The binder covers a patch of a bacterial DUF4440 domain-containing protein made up of a helix, the loop after it, and neighboring strands and turns that mix charged and aromatic side chains.

Target sequence: MTNHEVFTHTKTDLRPVLEELRRREPIFHTPEFGTTLADFEKVTAPEYWEVGASGRRYSREFILHTLVRNPPADAASAGWQSYDHGLRRLGPDTYLFTYTLRQAERLTRRATIWQTTSEGWRILYHQGTVVSANEDDTVPPRQELEKSFPSGWFQDE

Starting minibinder, 87 residues: MRAEVTSADREVMPVYDRNGNVKAYLVVTTFYDEDGRIVGFEVVTLDPDGNVLDRDRIEYSADARPTYYQLQQAVDDLILKALRRVQ

The predicted pose of the binder on its target:
Amino acid sequence: MTNHEVFTHTKTDLRPVLEELRRREPIFHTPEFGTTLADFEKVTAPEYWEVGASGRRYSREFILHTLVRNPPADAASAGWQSYDHGLRRLGPDTYLFTYTLRQAERLTRRATIWQTTSEGWRILYHQGTVVSANEDDTVPPRQELEKSFPSGWFQDE
Amino acid sequence: MRAEVTSADREVMPVYDRNGNVKAYLVVTTFYDEDGRIVGFEVVTLDPDGNVLDRDRIEYSADARPTYYQLQQAVDDLILKALRRVQ
């Protein structure tokens, strides 16, 4: 058994929503987000915020200001790839969308909380975490794990 | 040609040890030009008493037009580099 067998299955009845959100991700970098401040305000909830790969928190105000002044590249034109897509319903109009994103040599795990409204989709929260390819794909041998933990952690049962 | 910096914003990020004590502070500065575009970042690492341990900066030339993604990656990389140095 290995930790990297984490499941991201989407229930069959949610697959239409999955396909809608796949077209919108990565956030801000697809045509569905538009290009103007008004466009970005429409697709972000008033309380939107995000966490970057370093753990830095970004306010809605900072993000919108930056998007307008330093526009996002189109993800498709930049050759970015996404996979491991998973969608879970969190409430009547609220969904958790997760995926892996490759941006050139950088690999990240992404989570976005999406909300449907009478006026369309908007995001509530986004977080990205950098993945080290070496550390993501392997579990250390037991000997290495025991060096990293207190004595007796891996006791024989 | 260097971009002209006309304003800056700063954020302080405390770094904690495993006991919850402050081990360092990262002072993250964002530099702006007159049009409000981001033209650079700086991360200064301070010890708990406020002494400078490290300083790292990225600057964009006046002709550069970094995208939103490139800016996020750059500042995140500076912060991650500083975090590794305080290990």
């Amino acid at each position: 058994m290995t930790n990297h067998e984490v499941f991201t299955h989407t229930k069959t009845d949610l697959r239409p929503v999955l396909e809608e959100l796949r077209r919108r991700e990565p956030i801000f970098h697809t045509p569905e987000f538009g290009t103007t401040l008004a466009d970005f305000e429409k697709v972000t909830a008033p309380e939107y915020w995000e966490v970057g790969a370093s753990g830095r928190r970004y306010s809605r105000e900072f993000i919108l200001h930056t998007l307008v002044r330093n526009p996002p590249a189109d993800a498709a034109s930049a050759g970015w790839q996404s996979y491991d897509h998973g969608l879970r319903r969190l409430g009547p109009d609220t969904y958790l969308f997760t995926y892996t994103l490759r941006q050139a040599e950088r690999l990240t795990r992404r989570a976005t909380i999406w909300q449907t409204t009478s006026e369309g989709w908007r995001i509530l929260y986004h977080q990205g975490t950098v993945v080290s390819a070496n550390e993501d794909d392997t579990v250390p041998p037991r000997q290495e794990l025991e060096k990293s933990f207190p004595s007796g952690w891996f006791q024989d049962e | 040609m260097r971009a002209e910096v006309t304003s800056a914003d700063r954020e302080v990020m405390p770094v904690y040890d495993r006991n919850g004590n402050v081990k360092a502070y990262l002072v993250v500065t964002t530099f702006y030009d007159e049009d409000g575009r981001i033209v650079g970042f700086e991360v200064v690492t301070l010890d708990p008493d406020g002494n400078v341990l490290d300083r790292d900066r990225i600057e964009y030339s006046a002709d550069a037009r970094p995208t939103y993604y490139q800016l996020q990656q750059a500042v995140d990389d500076l912060i991650l580099k500083a975090l590794r140095r305080v290990q």

All structures and binding outcomes here are computed, not measured. Each design mutates the template, meaning the best binder so far, and its mutations carry forward only if it becomes the new template.

We begin with E11W+T30Q+Y68Q+L71H. Binder Glu11 forms a salt bridge with target Arg56, which Thr30 grazes, and Leu71 rests on target Asn70. Binder Tyr68 nestles among target His29, Ile63, Thr66, Leu67 and Pro72 and hydrogen-bonds to Glu50. The change is predicted to hurt binding badly. No reliable pose emerges; losing the well-surrounded tyrosine ring is a plausible cause, but no mutation is isolated.

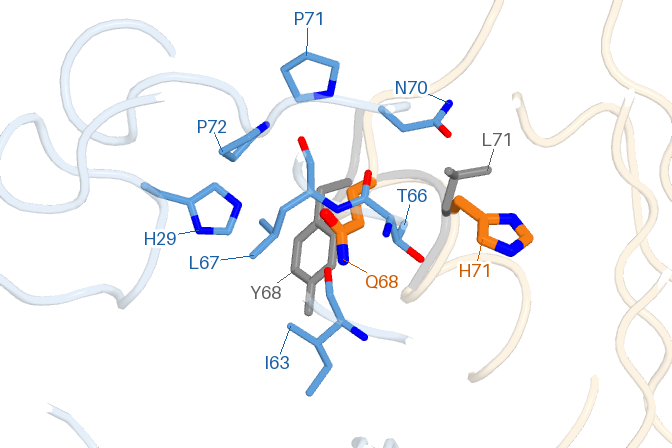
Y68Q and L71H laid onto the earlier pose near target Thr66, Leu67 and Asn70, with old side chains gray, new ones orange and target residues blue. Each close-up shows one of several predicted models, with close polar atoms joined by dashes; the discussion ignores those that don't recur across predictions.

Y69E replaces a ring lying against target Trp80 and Gln103. For predicted binding, it is inconsequential. The glutamate touches target His29 and Trp80 and hydrogen-bonds to Gln103, suggesting that the ring is dispensable.

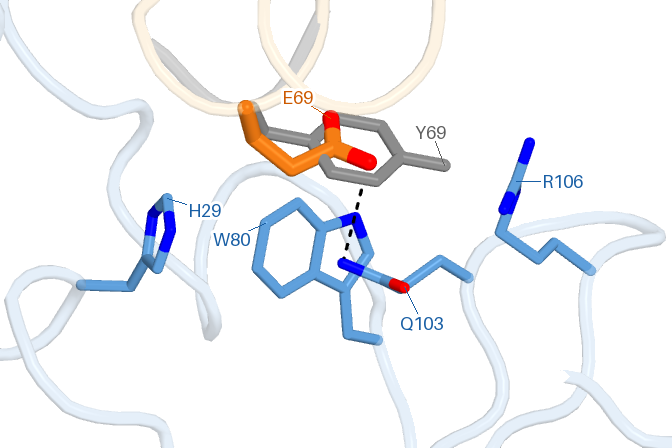
Y69E beside target His29, Trp80 and Gln103.

In V28S+Q73T+D77N+I79R, binder Val28 skims target Arg56, Gln73 and Asp77 engage target Arg106, and Ile79 covers target Ser54 and Arg56. Introducing these mutations decreases predicted affinity. The salt bridge from position 77 disappears, although binder Asp76 picks one up with Arg106. The new Arg79 hydrogen-bonds to Ser54 but brings positive charge beside Arg56. Either charge change could contribute.

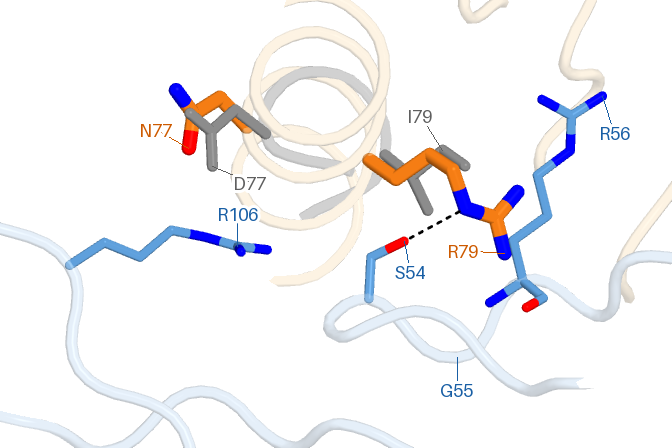
I79R and D77N with target Ser54, Arg56 and Arg106.

L83Q alters a helix residue that just reaches target Ser54. The prediction is a probable wash. Glutamine hydrogen-bonds to the Ser54 backbone, perhaps gaining no more than it gives up in bonds to water.

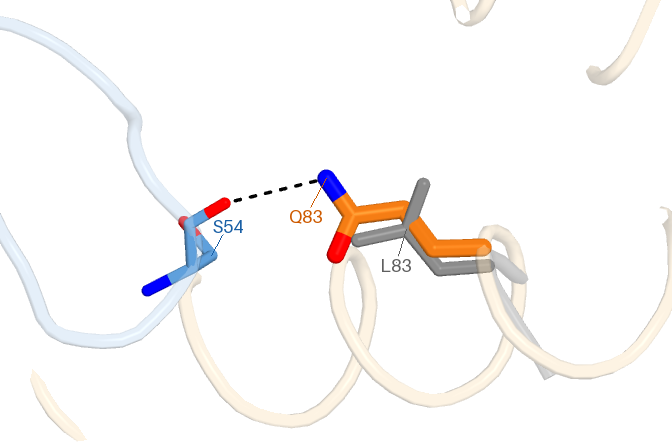
L83Q near target Ser54, with the old binder laid onto the new pose.

E11T+A64E+Y69S+L80I changes binder Glu11, paired with target Arg56; Ala64, without a steady partner; Tyr69, on target Trp80 and Gln103; and Leu80, on target Ser54. The change is neutral for modelled binding. The salt bridge goes, while binder Ser69 keeps Trp80 and Ile80 keeps Ser54. That bridge may be expendable, unless another mutation compensates.

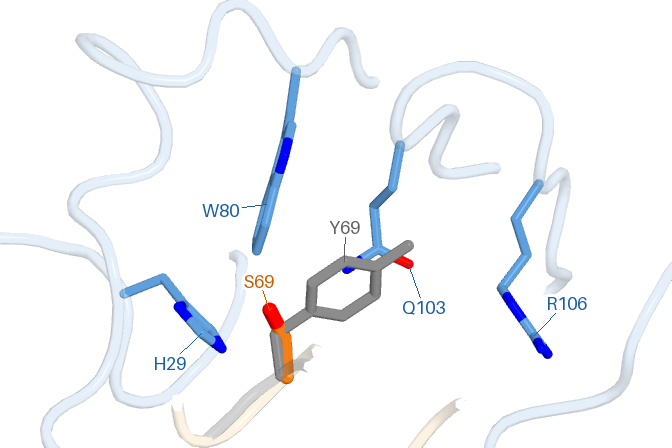
Y69S with target His29, Trp80 and Gln103.

Q72R replaces a helix glutamine hydrogen-bonded to target Glu50. For predicted binding it is beneficial, and this design becomes the template. Arginine forms a salt bridge with Glu50 and lies against target Tyr58. Charge pairing and added packing probably outweigh binder Tyr68's lost contacts with target Glu50 and His29.

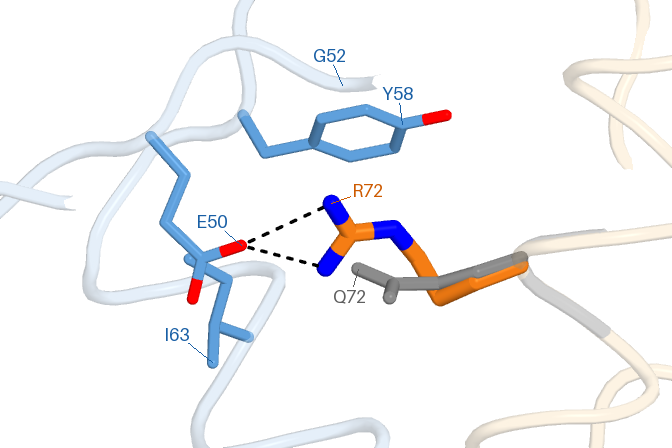
Q72R with target Glu50 and Tyr58.

Next is R37Y+V75Q+L80H+R84K. Binder Arg37 hydrogen-bonds to the backbone of target Arg69, Val75 brushes target Arg56 and Tyr58, Leu80 rests on target Ser54, and Arg84 grazes target Glu135. Introducing the set lowers expected affinity. Binder Gln75 gains hydrogen bonds to Arg56 and Tyr58, but Tyr37 loses the backbone bond and His80 sits only loosely on the target. Those losses may dominate.

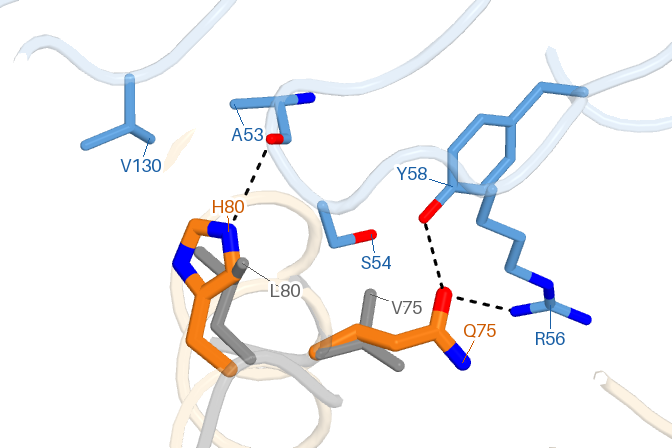
L80H and V75Q with target Ser54, Arg56, Tyr58 and Val130.

V28E+D35Y+I38S+L80Q alters binder Val28, near target Arg56; Asp35, backbone-bonded to target Arg69; Ile38, touching target Phe62 and Asn70; and Leu80, on target Ser54. The computed verdict is a large impairment. Binder Glu28 pairs with Arg56 and Gln80 bonds to the target Ala53 backbone, but loop positions 35 and 38 largely let go. The new polar contacts apparently cannot offset the combined disruption.

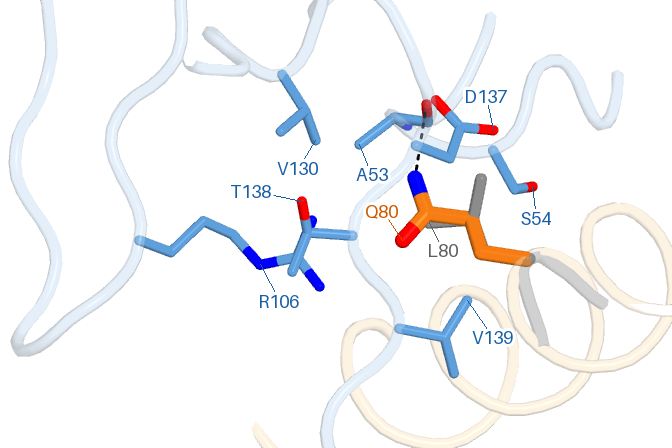
L80Q near target Ala53, Ser54 and Val130, with the old binder laid onto the new pose.

I38V shortens the loop side chain resting on target Phe62. The change is predicted to be neutral. Valine loses Phe62 but keeps the backbone hydrogen bond to target Asn70, so that packing seems to matter little.

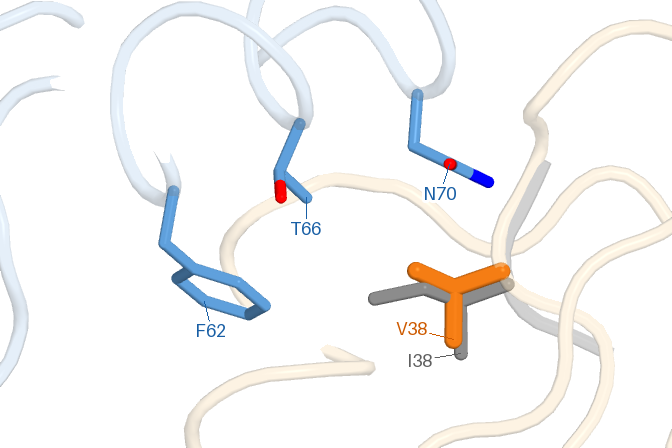
I38V with target Phe62, Thr66 and Asn70.

Y68P replaces the tyrosine that lies against target Thr66, Leu67 and Pro72 and bonds backbone to backbone with Asn70 and Pro71. For predicted binding, it is very harmful. Proline still touches these residues, but those hydrogen bonds vanish, as does the one from binder Pro66 to Asn70. Proline lacks an amide hydrogen and restricts the backbone, which probably spoils this pairing; the missing aromatic ring may also count.

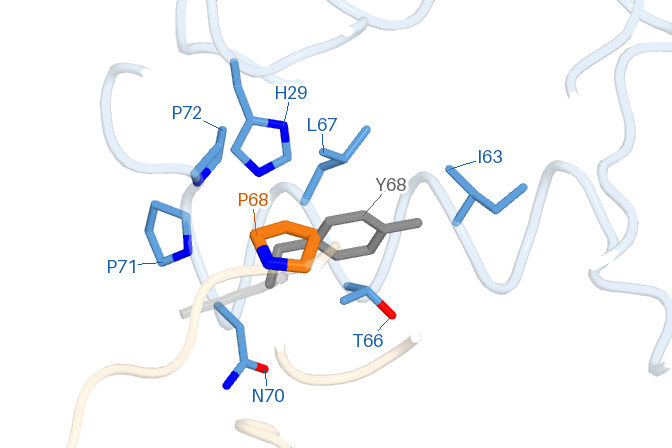
Y68P among target Thr66, Leu67, Asn70, Pro71 and Pro72.

R84E reverses a charge that scarcely reaches target Glu135. Introducing it leaves computed affinity essentially unchanged. The glutamate finds no lasting partner, consistent with a position at the interface's fringe.

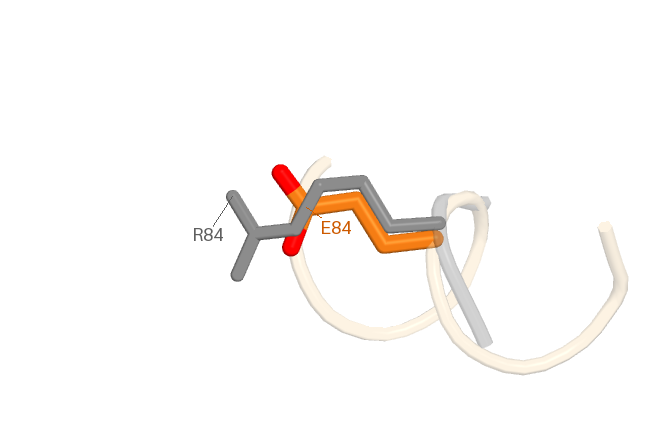
R84E, with the old binder laid onto the new pose and no target residue close enough to draw.

M13A trims a strand methionine lying on target Arg56. The prediction is a probable wash. Alanine no longer reaches the target, suggesting that this contact contributes little.

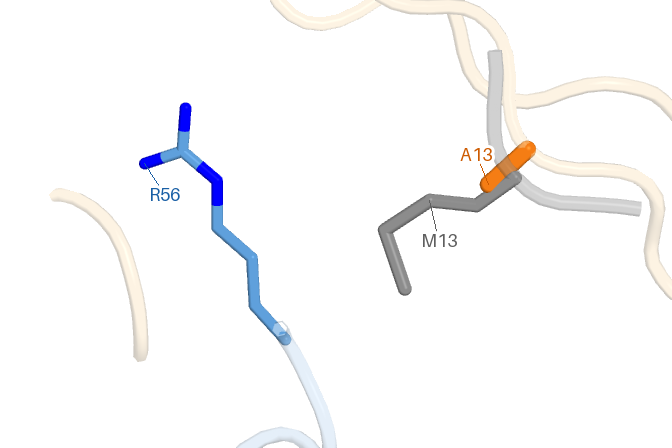
M13A beside target Arg56.

I38S, now alone, removes the hydrophobic side chain on target Phe62. The change is neutral for predicted binding. Serine keeps the backbone bond to target Asn70, though binder Asp35 and Arg37 lose their bonds to target Arg69. By itself, then, I38S does not explain the earlier large loss.

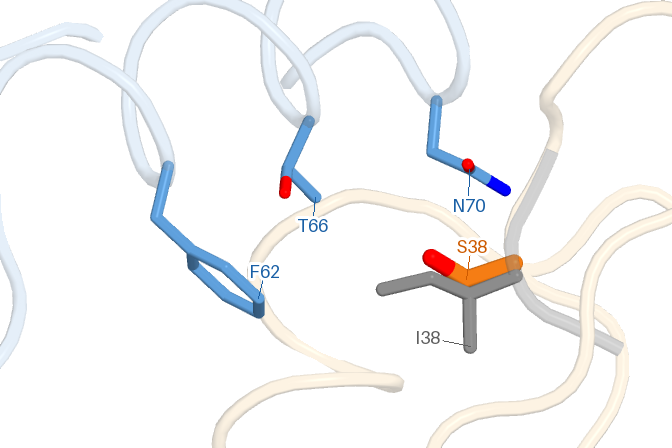
I38S with target Phe62, Thr66 and Asn70.

E11P+D35E+Y68F+L80P changes residues that contact, respectively, target Arg56, Arg69, the stretch from Thr66 to Pro72, and Ser54. For modelled binding, it is severely harmful. The binder cannot be placed with confidence. Prolines in a strand and a helix may damage its fold, so we cannot judge the phenylalanine separately.

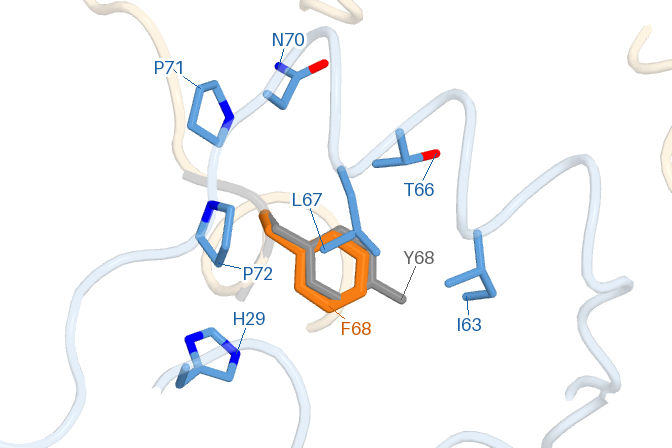
Y68F with target Thr66, Leu67 and Pro72.

T30D replaces a strand threonine in glancing contact with target Arg56. Introducing it increases predicted affinity, and it joins Q72R in the template. Aspartate forms a salt bridge with Arg56, which likely more than repays the lost backbone bond between binder Ile38 and target Asn70.

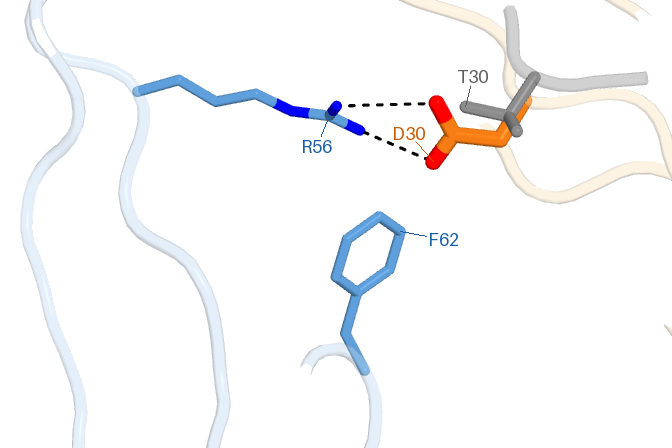
T30D with target Arg56 and Phe62.

L71V shrinks a helix residue leaning on target Asn70. Computationally, it is a probable wash. Valine keeps that contact, so the smaller side chain appears sufficient.

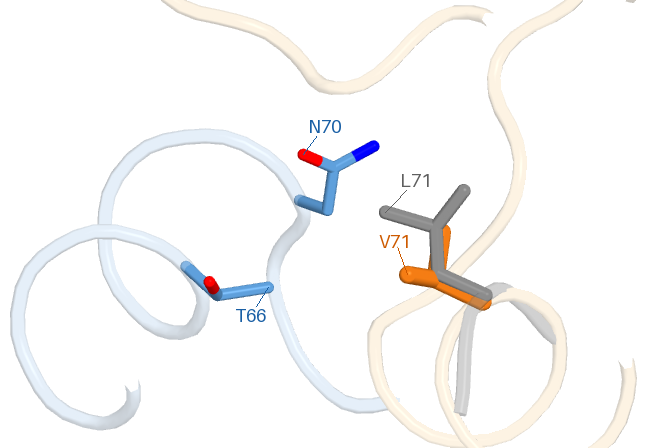
L71V beside target Thr66 and Asn70.

In A64E+Y69S+Q73N+L83Q, binder Ala64 has no stable contact, Tyr69 lies on target Trp80 and Gln103, Gln73 on target Arg106, and Leu83 near target Ser54. The change helps predicted binding, and all four mutations enter the template. Binder Asn73 hydrogen-bonds to Arg106 and Gln83 to the Ser54 backbone; Ser69 touches target His29 and Trp80, while Glu64 stays free. Binder Asp76 gains packing against target Tyr58, and Leu80 against target Ala53 and Val130. Only Q73N has not appeared in a neutral design, but the gain may need the combination.

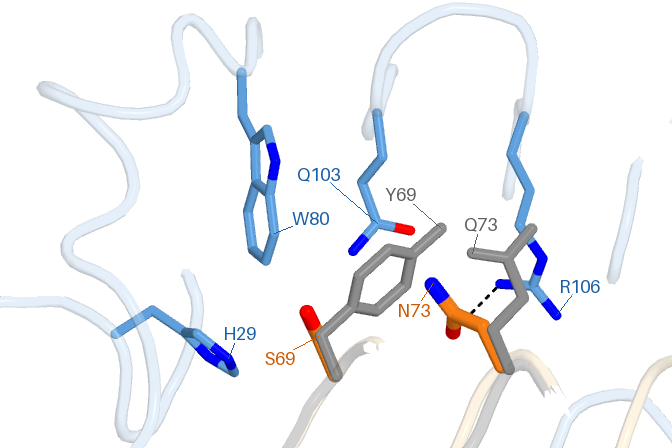
Y69S and Q73N with target His29, Trp80 and Arg106.

E11A+G36A+L71M+D77L alters binder Glu11 and Asp77, salt-bridged to target Arg56 and Arg106 respectively; Gly36, backbone-bonded to target His65; and Leu71, on target Asn70. For predicted binding, it is harmful. Binder Ala36 and Met71 preserve their contacts, but both salt bridges disappear. Since Glu11 was replaced earlier without net cost, losing Asp77 is the likelier cause, though it is never tested alone.

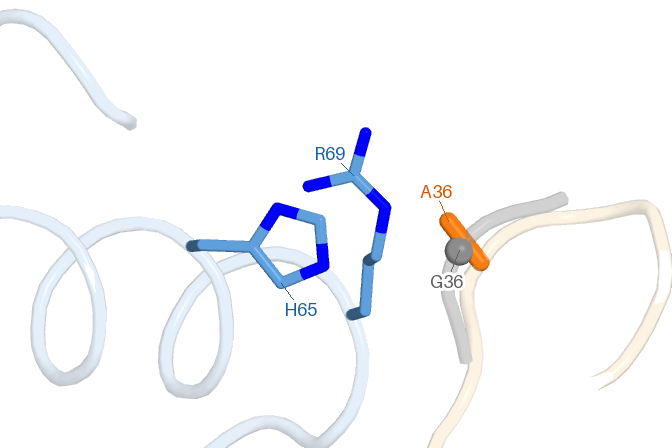
G36A with target His65 and Arg69.

The best design overall carries T30D+A64E+Y69S+Q72R+Q73N+L83Q. It is predicted to bind far better than the starting binder, with a confidently modelled interface.

Its sequence: MRAEVTSADREVMPVYDRNGNVKAYLVVTDFYDEDGRIVGFEVVTLDPDGNVLDRDRIEYSADERPTYSQLRNAVDDLILKAQRRVQ

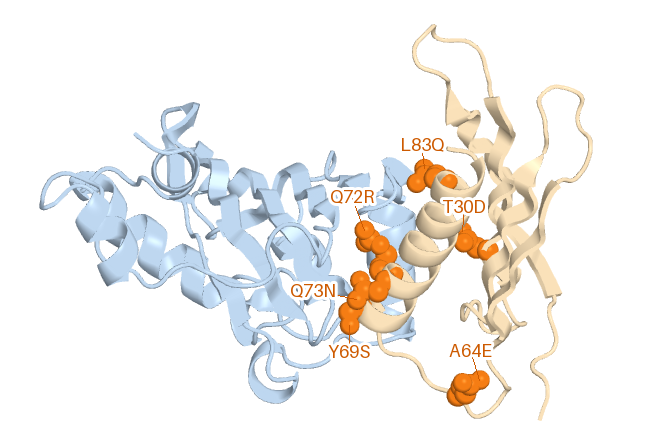
The final complex, with the target pale blue, the binder pale orange and side chains that differ from the start as orange spheres.

The predictions favor a binder that answers this target's charges. The clearest evidence supports arginine at binder position 72, facing target Glu50 and Tyr58, and aspartate at 30, facing target Arg56. Grouped mutations also point to Asp77 and Asn73 opposite target Arg106. Along the binder helix, the favored design keeps Tyr68 with its backbone paired to target Asn70 and Pro71, the never-mutated Asp76 bonded to target Ser54 and Tyr58, and hydrophobic residues at 79 and 80 over Ser54.

Binder positions 13, 38, 69, 71, 83 and 84 tolerate the single substitutions tried. The predictions disfavor proline at 68 and, less certainly, prolines in the contacting strand or elsewhere in the helix, an uncharged residue at 77, positive charge beside target Arg56, and polar side chains at 80. An extra hydrogen bond alone does not guarantee better predicted binding.